User: A glutamine on a target helix meets several binder side chains at once in the starting model. The target is a metalloendopeptidase from teleost fish, and the binder is a 64-residue minibinder.

Target: MKCILGLVVLVAVSAWAEEEALTTSERIERANRDIVRSPDEPYVEDDVAYDSEAERNADPCTSRGCMWPKSSDGMVYVPYTISSAYSSREVAIIERGLQSFHEVSCIRFVKHSSQRDYLKIQSLNGCYSYIGRRNYGQDLSLQRSGCVYYDTVQHEVLHALGFHHEQKRSDRDQYIRIVLENVIPGKEHNFDKINTLNQGTTYDYGSVMHYSKYAFSKNNQPTLVAIPDPSVQFGVATEMSQKDILRLNRLYNC

Starting binder: MSFEDYLFRKFGGVNPKFRPLMVRWFLRKFERYKAGDQAALEILRQQMDNEEDRQELLRQVEAQ

Predicted starting complex, target first:
């Protein structure tokens, strides 16, 4: 009896410690790893949702006004709902993540009432968000198992505000090398480049939007290597970086 | 000059409404560094755009 109880405690403590040590990128990839999506679900590449595969190939949220509108008082109000499926503890985590934007920018999340455009925060299959404002009540998925963490909330909300992954920058090849031979077959497209809205900031190894060193690795070997110095640490953020905050403020003219 | 004063000068072009909150972000990392978290210094350096600014940051940290 006592030995069995001691073993259960050790396993539980070990699982807790491992989960707390995960970076944002690791949490999202782990939560999304084995999801097989039905035709009724949106087209999702990694954690980015599109209404169709054709939309993925269209002009990114940079040239067509997919930003949330600015009010006359200088604030950007983003309406939201939180599904009743979440516990009170999970709601508190989600709302703390939203509140963090109020503290550093002109973004203001408000409870949805009658607005057409809003974030529907729900526990769907995996962690995902659309890029920018979609002109309807748009899903932001925070699956209860694996996605309801402060840094994951910040990451997915940044997508909804118009931001892509850092390593997709058109200039990323000056800062990292992709090791395709270590990538899971069929996942290579996750490393495609996009004309991102960088707001005059340089590449940010510390962005909460940056992949980890082992993202989509089939063999636990690095899929990304920093250049010219391979010892540079990246993809280990657990909150928005200063450059994430700066880009947000510049994009919305805060 | 204090590290806080350095940061306020460094970010003098940021909207005055939000500049103190951005400065606080840096101060939190600096406190972690002072408490022995050596990785916090690299986190601070990564937020600078060029080597000149990284070297100035290092000088300011070490002057404390």

How is the site arranged?

Reply: That glutamine is Gln242. The binder's second helix lies against it and reaches toward the target's Val104, while the third helix and following loop approach Asp204 and Lys243. Here, residues numbered above 100 are always the target's. Every structure and every verdict on binding is computed, not measured.

User: What does F18P do?

Reply: Predicted binding is much weaker. Phe18, in the second helix, rests on the target's Val104, Ser105 and Cys254, and the mutant has no reliable placement. Proline removes the ring and a backbone NH, probably disturbing both packing and helix.

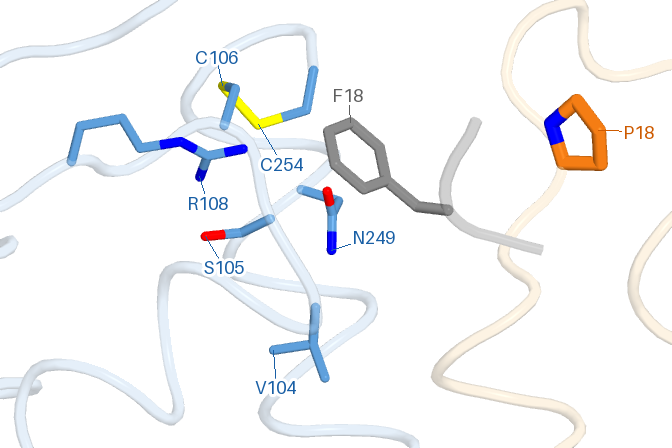
F18P overlaid on the parent's pose near Val104, Ser105 and Cys254, with the old side chain gray, the new one orange and target residues blue. Only one of the repeated predictions is pictured each time, with dashes for its possible hydrogen bonds; a bond that most other predictions lack is treated as absent in the text.

User: And K29A?

Reply: It weakens predicted binding. Lys29, further along that helix, forms a salt bridge with the target's Glu239. Short, uncharged alanine keeps no lasting contact, suggesting that the charge pair contributes.

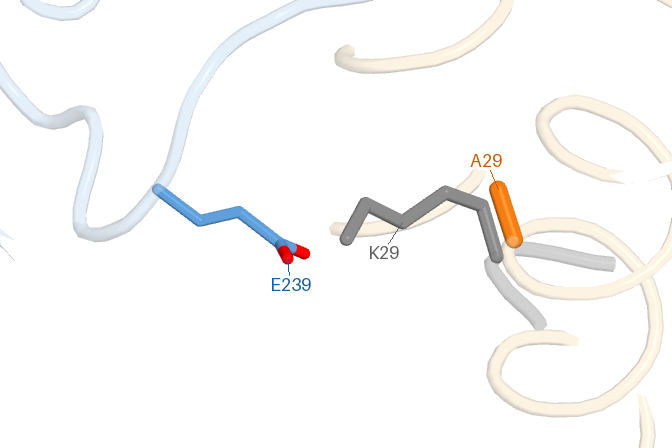
K29A beside the target's Glu239.

User: What about F26L with Q46L?

Reply: This mutant is predicted to bind far more weakly, and its position is uncertain. In the parent sequence, Phe26 leans on Gln242, while Gln46, in the third helix, lies against Tyr205 and hydrogen-bonds to the backbone of Gln233. Leucine offers neither a flat ring nor a polar tip, but either substitution could be responsible.

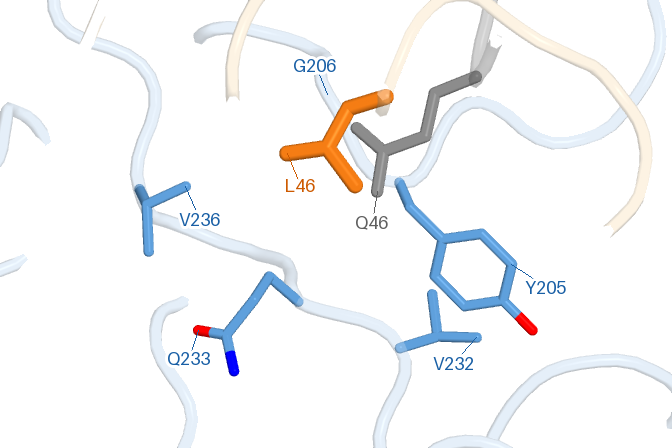
Q46L near the target's Tyr205 and Gln233.

User: How does Q47N fare?

Reply: Predicted binding is weaker. The binder's Gln47 hydrogen-bonds to Asp204, Ser241 and the backbone of Gln242 and Lys243. Asparagine keeps the amide but is a carbon shorter, so it may not reach these partners. The model finds no dependable arrangement.

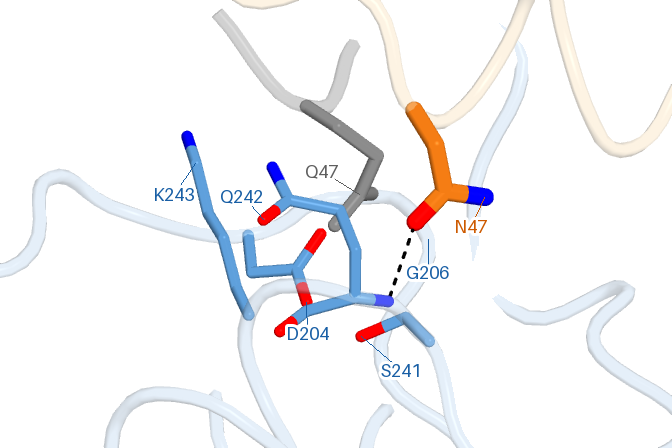
Q47N among the target's Asp204, Ser241, Gln242 and Lys243.

User: What follows from D49H?

Reply: Much weaker predicted binding. Asp49, in the loop after the third helix, hydrogen-bonds to the target's Thr202 and forms a salt bridge with Lys243. Histidine is bulkier and lacks the negative charge, which may explain why the mutant fails to dock convincingly.

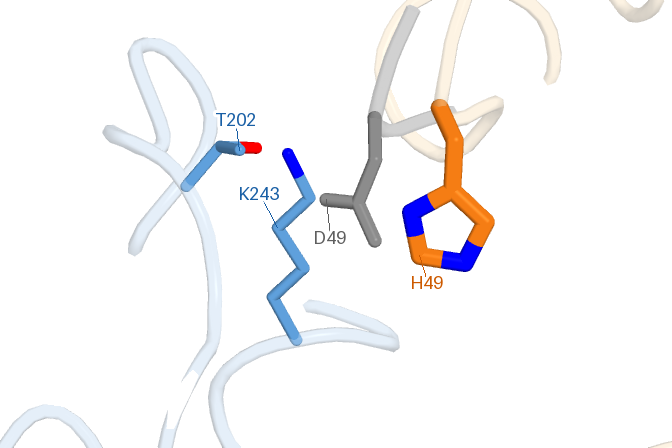
D49H beside the target's Thr202 and Lys243.

User: And L21Y together with Q46E?

Reply: The pair weakens predicted binding, leaving the pose unresolved. Tyrosine may crowd the spot where the binder's Leu21 meets Glu103 and Val104. Glutamate, unlike Gln46, cannot donate a side-chain hydrogen bond to the target's backbone. Their effects cannot be separated.

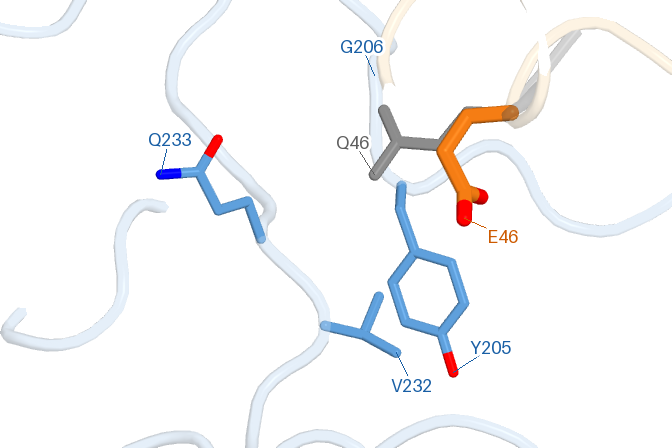
Q46E near the target's Tyr205 and Gln233.

User: What happens with F11M and D49A?

Reply: Binding is predicted to be weaker. Phe11, in the first helix, has no regular partner, and methionine only grazes Gln242. Ala49 brushes Thr202 without aspartate's hydrogen bond or salt bridge, and Phe18 loses Cys254. The missing charge is a plausible cause, though this mutant does not isolate it.

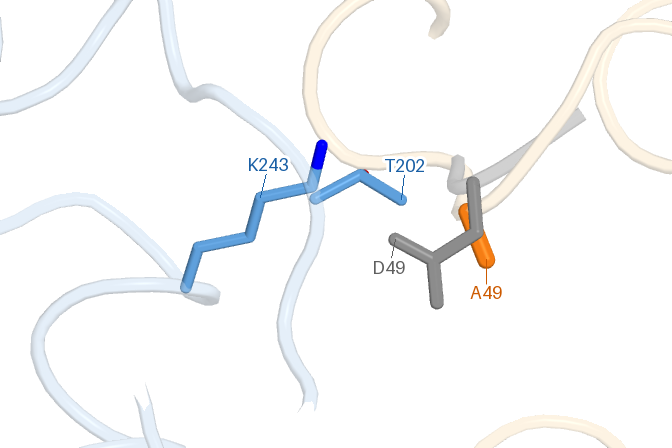
D49A next to the target's Thr202 and Lys243.

User: What does L21V do?

Reply: Predicted binding is stronger, and this becomes the parent sequence. Valine keeps leucine's contact with the target's Val104 but leaves Glu103, while the binder's Met48 gains a backbone hydrogen bond to Lys243. A shorter hydrophobic side chain may let the binder settle better.

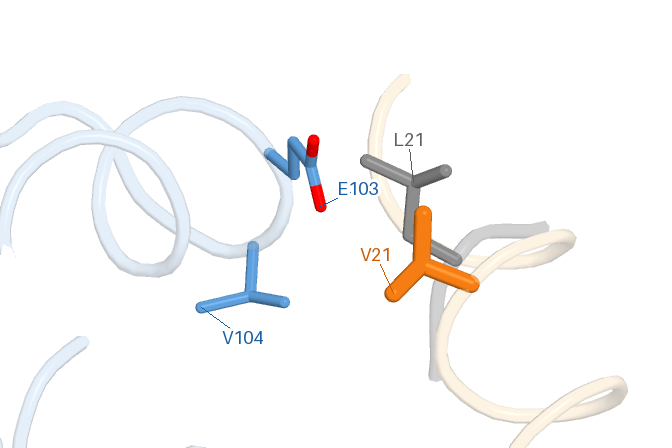
L21V beside the target's Glu103 and Val104.

User: And M22V on that parent sequence?

Reply: It strengthens predicted binding and is carried forward. Valine, in the second helix, sits against Gln242 as methionine does. Elsewhere, Phe18 gains Asn249, and the binder's Lys17 is no longer near the like-charged Arg108, although Met48's hydrogen bond and Gln47's packing against Lys243 disappear. The compact side chain perhaps permits a favorable shift.

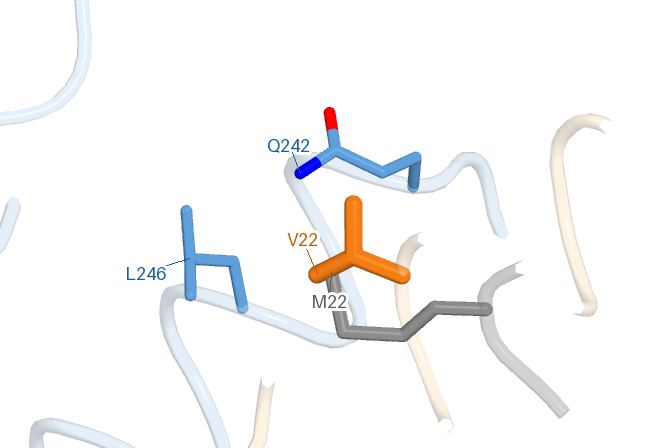
M22V near the target's Gln242 and Leu246.

User: What about F18L with R24K?

Reply: The prediction is stronger binding, so both substitutions join the parent sequence. Phe18 touches Asn249 and Cys254, whereas Leu18 nestles against Leu246 and Asn249. Arg24 only skims Glu103, and Lys24 has no persistent partner. Gln47 also regains its packing against Lys243. Leucine against leucine is a good hydrophobic match, but the credit belongs to the pair.

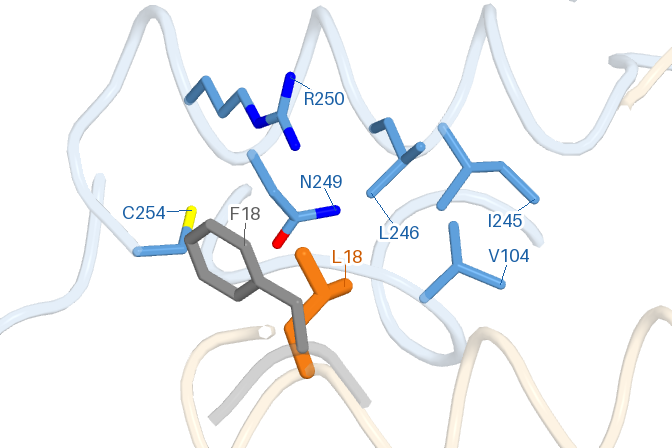
F18L near the target's Leu246, Asn249 and Cys254.

User: How does N15F turn out?

Reply: Predicted binding becomes far weaker. Neither residue at this binder loop position holds a contact with the target, so direct contacts do not explain it. Leu18 loses Leu246 and Gln47 stops packing against Lys243, perhaps because the loop before the second helix changes shape.

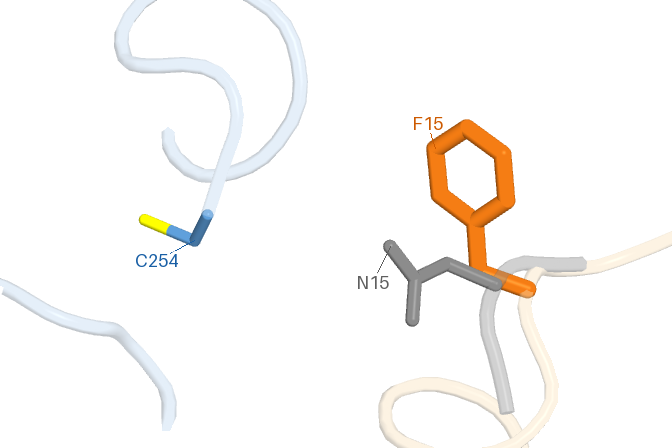
N15F with the target's Cys254.

User: And D49A alone, in the current parent sequence?

Reply: Expected binding is much weaker. Alanine still touches Thr202, but the hydrogen bond and the salt bridge to Lys243 are gone. Leu18's contact with Leu246, Gln47's packing against Lys243 and a salt bridge between the binder's Arg32 and Glu239 also vanish. Aspartate seems to steady the wider interface.

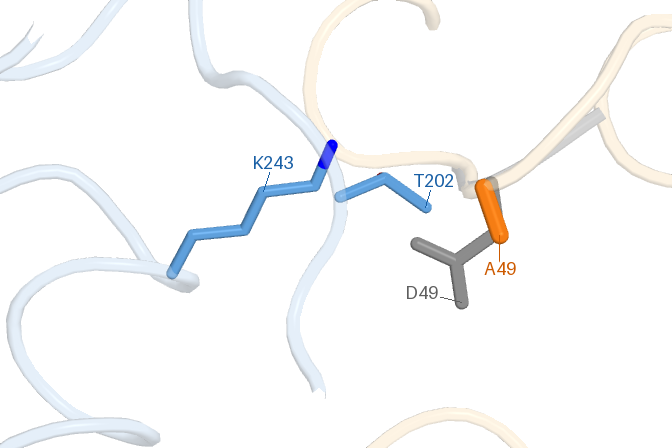
D49A with the target's Thr202 and Lys243.

User: What does Q47R do?

Reply: It greatly weakens predicted binding, and no trustworthy pose emerges. Gln47 bonds to Asp204 and the backbone of Gln242 and Lys243. Arginine could in principle pair with Asp204, but it is longer and brings positive charge near Lys243. Taken with the asparagine mutant, this suggests that glutamine's length and neutral amide both suit the spot.

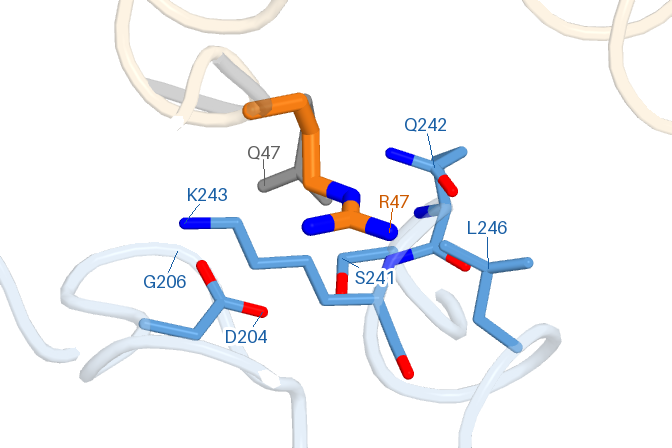
Q47R overlaid on the parent's pose near the target's Asp204, Gln242 and Lys243.

User: And F26Y?

Reply: Predicted binding is much weaker. Tyrosine keeps phenylalanine's packing against the target's Gln242 and even adds a hydrogen bond to it, so the contacts do not account for the loss. Burying a hydroxyl may cost more than that bond returns.

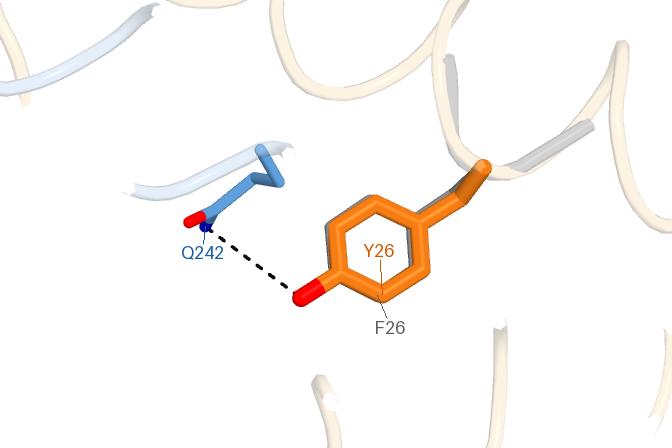
F26Y against the target's Gln242.

User: What comes of V21A with D37E?

Reply: Far weaker predicted binding, with no settled placement. Alanine may be too small to maintain Val21's contact with the target's Val104. Asp37, in a binder loop, has no consistent partner, making position 21 the likelier cause, though that remains an inference.

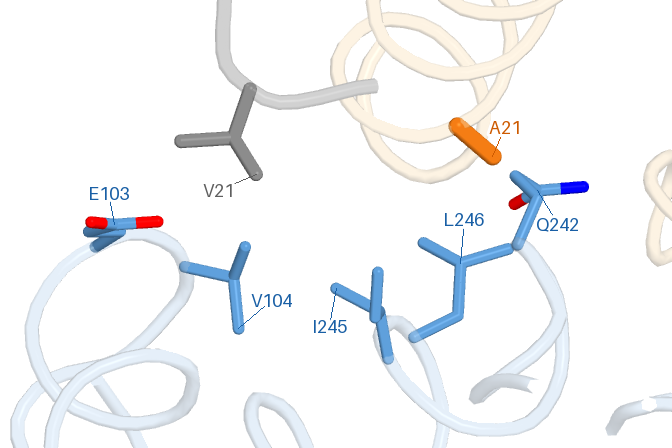
V21A overlaid on the parent's pose near the target's Val104, Gln242 and Leu246.

User: How about W25S?

Reply: The mutant is predicted to bind much more weakly. Trp25, in the second helix, covers the target's Ser241, Gln242 and Ile245 and hydrogen-bonds to the backbone of Met240. Serine has neither that surface nor that reach, which probably explains why its pose is uncertain.

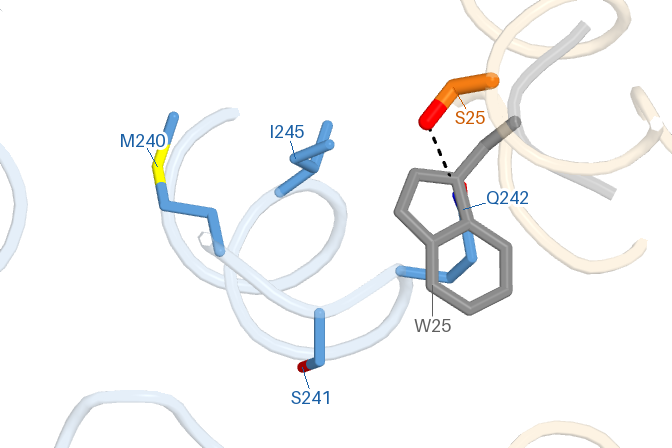
W25S near the target's Met240, Ser241, Gln242 and Ile245.

User: Which design comes out best overall?

Reply: The one carrying L21V, M22V, F18L and R24K. Its predicted binding is far stronger than the starting binder's, and its interface is modelled with confidence.

Final binder: MSFEDYLFRKFGGVNPKLRPVVVKWFLRKFERYKAGDQAALEILRQQMDNEEDRQELLRQVEAQ

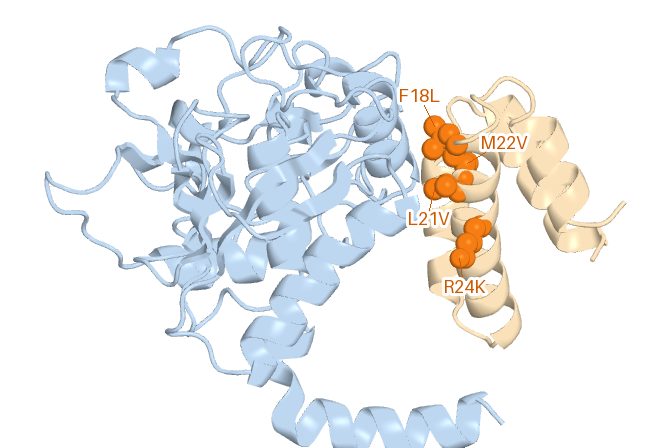
The final complex, with the target pale blue, the binder pale orange and side chains that differ from the start as orange spheres.

User: So what does this target want from a binder?

Reply: The predictions favor compact hydrophobic side chains along the binder's second helix: leucine at 18 against Leu246 and Asn249, valine at 21 against Val104, and valine at 22 against Gln242 and Leu246. Beside them, they favor tryptophan at 25 and phenylalanine at 26, both resting on Gln242.

The polar contacts call for matching charge and reach. Lys29 and Arg32 pair with the target's Glu239, Gln47 bonds to Asp204 and the nearby backbone, and Asp49 engages Thr202 and Lys243. Gln46 bonds to the backbone of Gln233, though it is only ever changed alongside another residue.

The predictions argue against proline at 18, phenylalanine at loop position 15, a tiny residue at 25, a hydroxyl on the ring at 26, a shorter or positively charged residue at 47, and losing the charge at 29 or 49. Less certainly, they also disfavor tyrosine or alanine at 21.